# Fitting a nanobody to an acyl carrier protein

The surface this nanobody covers is a helical stretch of an acyl carrier protein from Actinomycetota, together with the neighbouring loops. It offers exposed hydrophobic side chains, a histidine and a run of acidic residues.

Target sequence: MRKKGELVSDHTYEDRLAIREALQQFGRLNRPVAQLSDDSDLFAVGFTSHATVNVMLAIEDALDIEFPDELLNRSTFASIDSLAGAVQLSRGQL

Starting nanobody: EVQLVESGGGLVQPGGSLRLSCTTSTSLFRLAFMGWYRQAPGKQRELVASILITGWTDYADSMKGRFTISRDNARNTVFLEMNNLTTEDTAVYYCNAIRVIGRGRALDYWGQGTQVTVSS

Computed backbone of the complex, before any changes:
């Protein structure tokens, strides 16, 4: 299989793993992250606005990315899915 | 380097109100998080209220309905309005700010604190 100057990788898996690890370590959720689906409402299980900063920092460190400050809003942190979208925006944009 | 200066503390009777101010040496748009913490003698420092750069606010459960965090971007100032104060609210109140500098790194700034004493 030939490489064409574009890396072939499963960012979806790597991104979601890093997100789940950050939530487990810093999210202060009221249940294990392993029990959550990617579309689970994180605020329904105890996620707070203060914890979102710590989770964001952990994701940035794990994935070597920089979140735009504008993504520090409630919709970004509502689920693992929305966090994964924010990660893609932070690394894959133009 | 960011400097934080708290003001507005003092002595107040139970049931009274105070407004704390925290003025920063930089634009509030450069600070991802601003928060108020308090520490009573012999107790751990605890988060009271926070406001994120996007305007998203949050409060510790015991402060909901009594305390309001807000900001004045033109004056680089964050406020904590405290109402219906009790002796349990006696503490040193600290302003805190976090500047995110990317790749999982952040700079953490603290003011020197302002004393709030609730006593009859």
């Amino acid at each position: 299989m030939r490489k064409k100057g574009e890396l072939v990788s499963d960012h979806t898996y790597e991104d979601r793993l890093a997100i789940r690890e950050a939530l487990q370590q810093f999210g202060r959720l009221n249940r294990p992250v392993a029990q959550l689906s990617d579309d689970s409402d994180l605020f329904a299980v105890g996620f707070t606005s203060h914890a979102t900063v710590n989770v964001m920092l952990a994701i940035e460190d794990a994935l070597d990315i920089e979140f735009p400050d504008e993504l520090l809003n409630r919709s970004t942190f509502a689920s693992i899915d929305s966090l994964a979208g924010a990660v893609q925006l932070s690394r894959g944009q133009l | 380097e960011v400097q934080l200066v708290e003001s507005g503390g003092g002595l107040v009777q139970p049931g009274g109100s105070l407004r704390l101010s925290c003025t920063t040496s930089t634009s509030l748009f450069r600070l991802a998080f601003m928060g108020w913490y308090r520490q009573a003698p012999g107790k751990q420092r605890e988060l009271v209220a926070s406001i994120l750069i996007t305007g998203w606010t949050d409060y510790a459960d015991s402060m909901k309905g009594r305390f309001t965090i807000s900001r004045d971007n033109a004056r680089n100032t964050v406020f904590l309005e405290m109402n219906n104060l009790t002796t349990e609210d006696t503490a040193v109140y600290y302003c805190n700010a976090i500047r995110v500098i990317g790749r999982g790194r952040a700079l953490d700034y603290w003011g020197q604190g302002t004393q709030v004493t609730v006593s009859s």

Every structure here, and every rise or fall in affinity, is a computational estimate rather than a measurement. Numbering runs sequentially along each chain and follows no antibody scheme. Each mutant carries one or more swaps in the nanobody and is compared with the parent, the best design up to that point.

## 1. R103V, G104D and A106F

All three positions lie in CDR3. Arg103 forms a salt bridge with target Asp64 and a backbone hydrogen bond with Ile65. The Gly104 backbone bonds to target Glu60, and Ala106 rests on Leu57.

The mutant's predicted affinity is far lower than the parent's, and it has no reliable pose. Trading a positive charge for a negative one beside an acidic patch is a plausible cause, though the swaps cannot be separated.

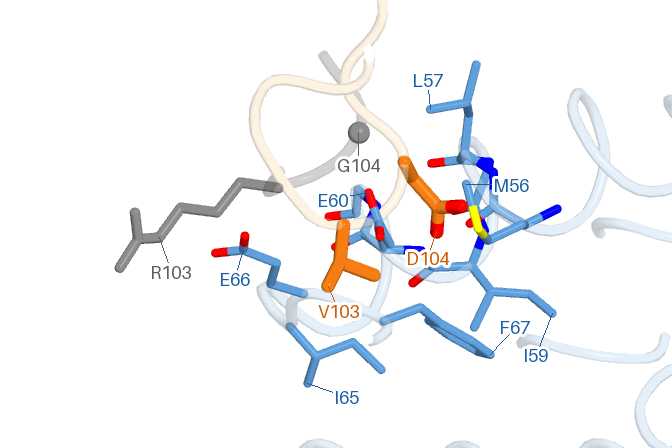
R103V and G104D laid onto the parent's pose near target Glu60, Asp61 and Ile65, with old side chains gray, new ones orange and target residues blue. Each close-up shows one of several predicted models, with close polar atoms joined by dashes; the text goes by what most predictions agree on, which may be fewer bonds.

## 2. T54Y and A106V

Thr54 in CDR2 nestles against target Glu70, Leu72 and Asn73 and hydrogen-bonds to the Leu72 backbone. Ala106 touches target Leu57.

The pair makes predicted binding much weaker. No dependable arrangement emerges, but both replacements are bulkier, so either may crowd its site.

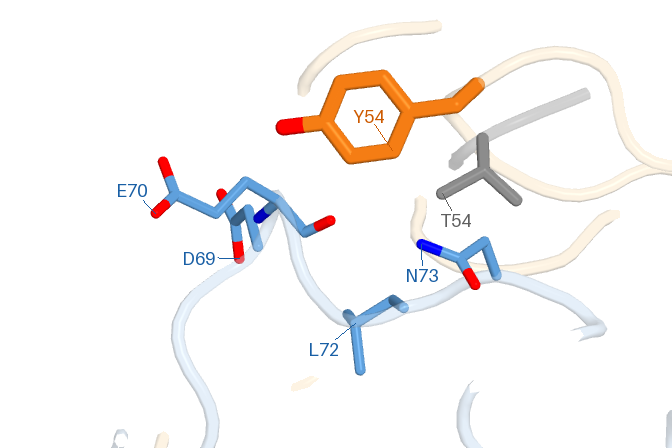
T54Y beside target Glu70, Leu72 and Asn73.

## 3. D58N, G102F and G104E

Asp58 in CDR2 lies against target Ser49 and bonds to its backbone. In CDR3, Gly102 grazes target Glu60 and Glu66, while Gly104 bonds to Glu60.

Introducing these swaps sharply decreases computed affinity and leaves the pose uncertain. Losing two glycines may restrict the loop, and the new glutamate could repel the target's acids.

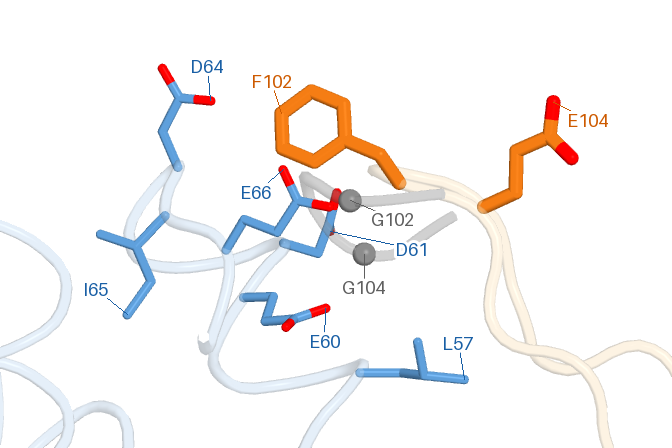
G102F and G104E near target Glu60, Asp61 and Glu66.

## 4. A32L, F33V and G102R

In CDR1, Ala32 brushes target Leu72, and Phe33 packs against His50 and Val53. Gly102 only skims the target's glutamates.

Modelled against the target, this mutant shows a large loss in affinity, with no trustworthy pose. Valine probably cannot cover what the aromatic ring did, although the other swaps may contribute.

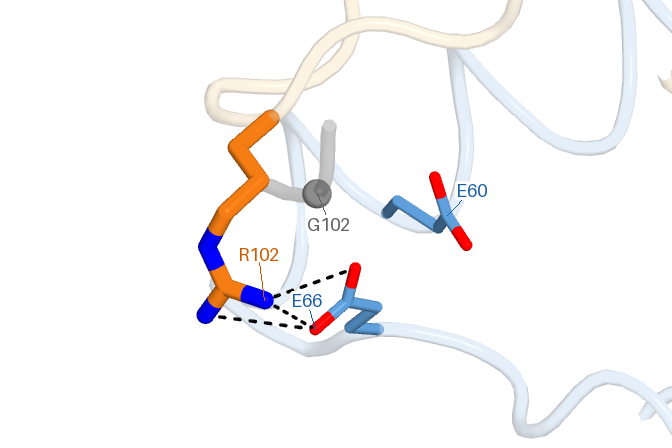
G102R near target Glu60 and Glu66.

## 5. D58E

This swap keeps the charge of Asp58, which bonds to the backbone of target Ser49, and adds one methylene.

Predicted affinity is lower than the parent's. The placement is too uncertain to read contacts from, but the longer side chain may fit poorly among this parent's CDR2 residues.

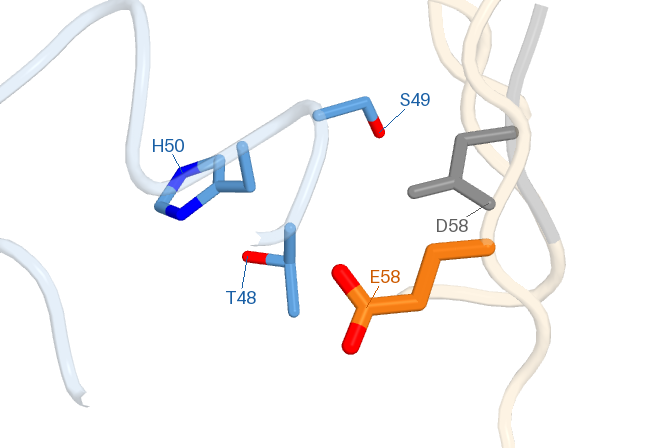
D58E beside target Thr48, Ser49 and His50.

## 6. T54R and R103H

Thr54 bonds to the backbone of target Leu72, and Arg103 pairs with target Asp64.

Together the swaps are expected to weaken binding, and the complex does not settle into a credible pose. Histidine, shorter and mostly neutral, may fail to keep the salt bridge, while arginine may be too long for the threonine's niche.

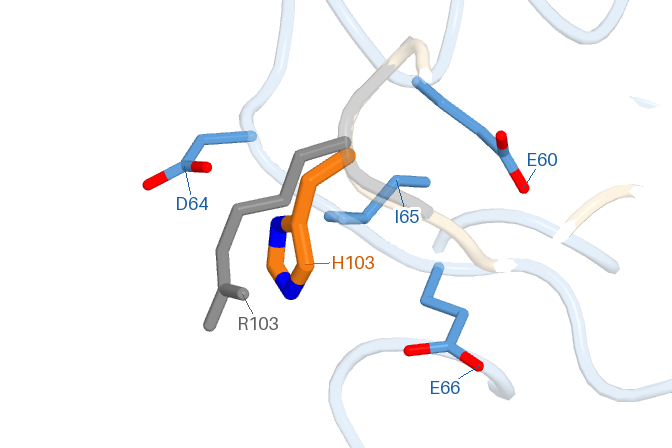
R103H near target Asp64, Ile65 and Glu66.

## 7. I53R, G102K and G104L

Ile53 in CDR2 leans on target Asp69 and Leu72. Gly102 and Gly104 sit by target Glu60.

Introducing the trio greatly reduces predicted affinity, leaving no firm pose. Positive charge near an acidic surface is apparently not enough, perhaps because it comes at the cost of hydrophobic packing and loop flexibility.

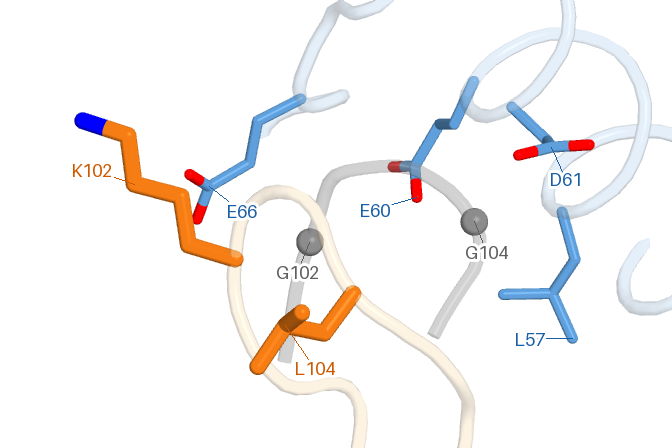
G104L and G102K laid onto the parent's pose near target Leu57, Glu60 and Glu66.

## 8. L52F and T57N

Both positions belong to CDR2. Leu52 contacts target Leu72, whereas Thr57 has no consistent partner.

The computed result is a loss in affinity. The phenyl ring may be too large here, but without a reliable pose or separate mutants, that remains a guess.

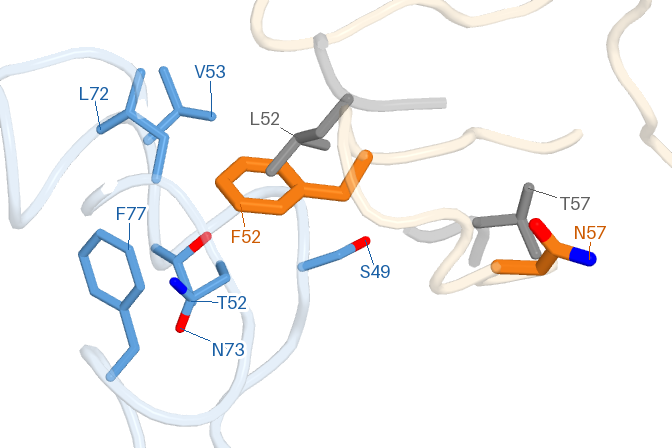
L52F and T57N with target Ser49, Val53, Leu72 and Asn73.

## 9. A106G

This swap removes the methyl group with which Ala106 touches target Leu57.

The mutant's predicted affinity is far higher, and it becomes the parent. Gly106 hardly reaches Leu57, and the interface shifts elsewhere. Phe33 gains contact with target Ser49, while Ile98 and framework Tyr37 pack against target His50. Val100 loses target Met56, and the bonds from Asp58 to the Ser49 backbone and from Arg103 to Ile65 disappear. Glycine may let CDR3 relax so that the nanobody sits better around the histidine.

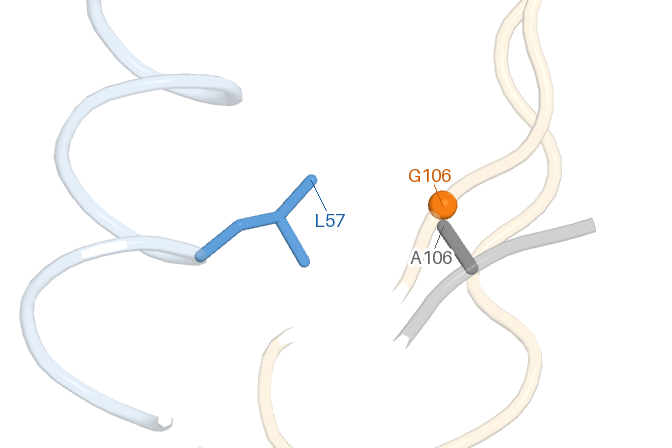
A106G beside target Leu57.

## 10. W56D

Trp56 in CDR2 spreads across target Phe43, Ser49, Thr52, Asn73 and Arg74.

The swap makes modelled binding much weaker, and no convincing pose remains. On its own, a small aspartate probably cannot make up for the ring's broad contact.

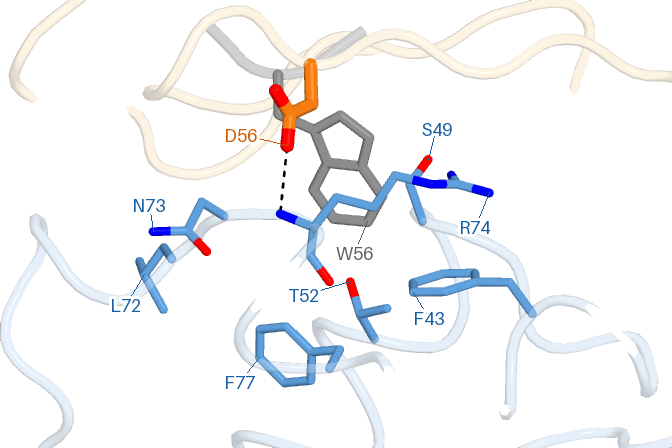
W56D among target Phe43, Ser49, Thr52, Asn73 and Arg74.

## 11. F33Y and D108E

Phe33 now covers target Ser49, His50 and Val53. Asp108 in CDR3 hydrogen-bonds to the same histidine.

Introducing these conservative swaps increases predicted affinity, so both are carried forward. Tyr33 and Glu108 keep their predecessors' contacts, though Tyr37 stops packing on His50. In CDR1, Arg30 gains a salt bridge and packing with target Asp69, plus a bond to the Phe67 backbone. This new anchor may explain the gain, but which swap brings it about is unknown.

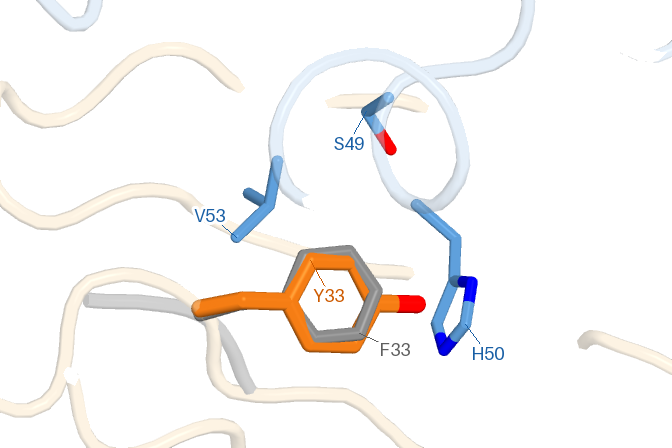
F33Y against target Ser49, His50 and Val53.

## 12. R30W

Tryptophan replaces the arginine that engages target Asp69 and the Phe67 backbone.

Assessed against the target, the mutant shows a predicted drop in affinity. Trp30 finds no lasting contact, and the Arg103 backbone loses a bond to target Glu66. The site seems to favor a positive hydrogen-bond donor over aromatic bulk.

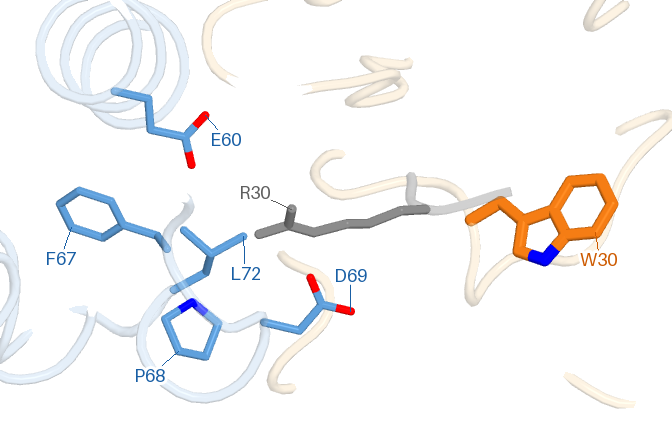
R30W near target Phe67, Pro68 and Asp69.

## 13. R30A, R105N and G106S

Arg30 holds target Asp69 and Phe67, while Arg105 and Gly106 in CDR3 only brush target Leu57.

Computed affinity falls far below the parent's. Ala30 has no steady partner, Asn105 stays marginal, and Ser106 packs on Leu57. Asp58 and Arg103 pick up bonds to the target's backbone, but the Tyr33 contact with Ser49 and the Ile98 contact with His50 vanish, as does the Arg103 bond to Glu66. The mutant probably pays both for losing the arginine anchor and for restoring a side chain at position 106.

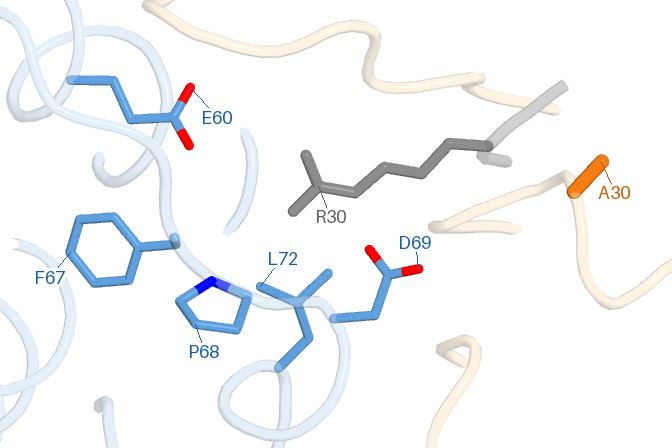
R30A near target Phe67, Asp69 and Leu72.

## 14. D58Y, G102I and E108R

Asp58 hydrogen-bonds to target Ser49, Gly102 grazes Glu66, and Glu108 bonds to His50.

These swaps make predicted binding far weaker. Tyr58 packs on target Thr48 and His50 instead, Ile102 has no stable contact, and Arg108 just reaches target Asn54. Tyr33 and the nanobody's Ser50 let go of Ser49, and Ile98 leaves His50. Removing both acids likely unravels the network around the target's serine and histidine.

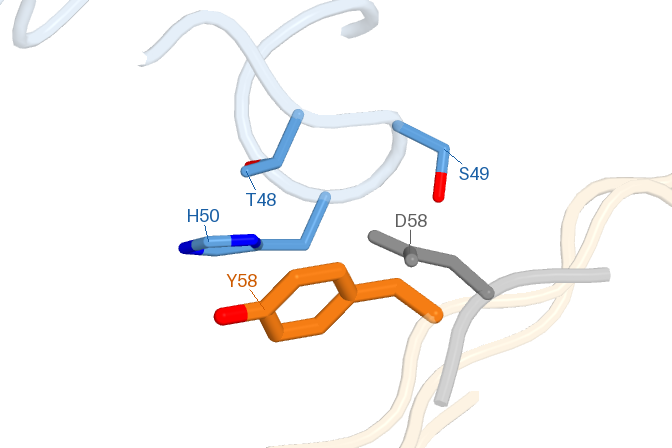
D58Y beside target Thr48, Ser49 and His50.

## 15. I98V

Ile98 in CDR3 packs against target His50 and Val53. Valine is one carbon smaller.

Introducing it cuts modelled affinity steeply. Val98 merely skims Val53, and Arg30 loses its hold on target Phe67 and Asp69, although Asp58 regains its bond to the Ser49 backbone. A small gap at the centre may shift the whole nanobody.

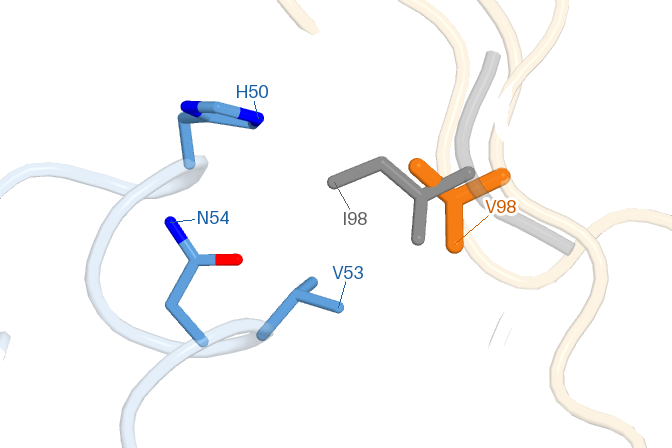
I98V near target His50, Val53 and Asn54.

## 16. W56D, D58E and V100I

Trp56 covers the patch that includes target Phe43, Asn73 and Arg74, and Asp58 bonds to Ser49. Val100 in CDR3 rests on target Leu57.

The prediction for this mutant is a gain in affinity, and all three swaps are kept. Asp56 contacts target Asn73 and Arg74, bonding to the Arg74 backbone. Glu58 packs on Thr48 and Ser49, bonds to the Ser49 backbone and forms a salt bridge with Arg74. Ile100 stays on Leu57. Arg30 adds a salt bridge to target Glu66, and Ala32 meets Val53 as Tyr33 leaves it.

W56D and D58E each lowered predicted affinity alone, in earlier parents. Removing the tryptophan may open the glutamate's path to Arg74, though V100I or the changed background could also matter.

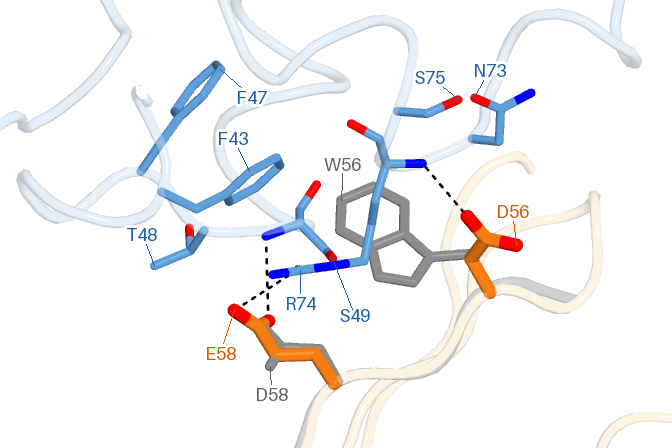
W56D and D58E near target Thr48, Ser49, Asn73 and Arg74.

## The resulting design

Mutant 16 is the best overall, carrying F33Y, W56D, D58E, V100I, A106G and D108E. It has a confidently modelled interface and is predicted to bind far better than the starting nanobody.

Final sequence: EVQLVESGGGLVQPGGSLRLSCTTSTSLFRLAYMGWYRQAPGKQRELVASILITGDTEYADSMKGRFTISRDNARNTVFLEMNNLTTEDTAVYYCNAIRIIGRGRGLEYWGQGTQVTVSS

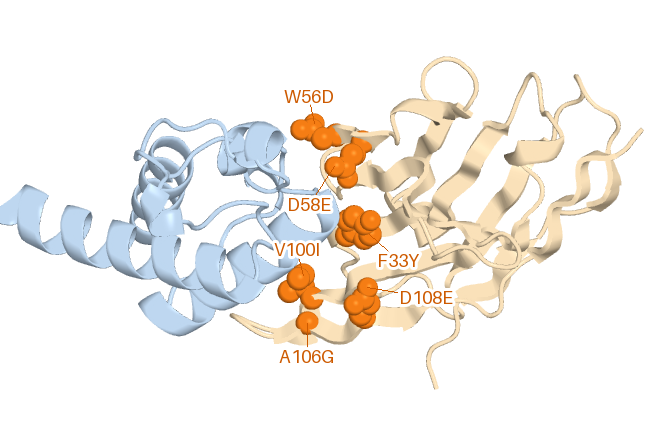
The final complex, with the target pale blue, the nanobody pale orange and side chains that differ from the start as orange spheres.

## What this target wants

Around target Ser49, His50 and Val53, the predictions favor an aromatic ring at nanobody position 33, isoleucine at 98 and an acid at 108. Near target Leu57, they favor an aliphatic residue at 100 and glycine at 106.

The target's acidic run is best met by Arg30, which reaches Glu66 and Asp69, and by Arg103, which reaches Asp64. In CDR2, Ile53 and Thr54 hold target Leu72, while Asp56 and Glu58 suit target Arg74 when introduced together, here alongside Ile100.

The predictions argue against shrinking Ile98, removing Arg30, or making either the 56 or the 58 swap alone. Every mutant that replaces Gly102, Gly104 or Thr54 also fares worse, though always in combination with other swaps, so the case for keeping those residues is less direct.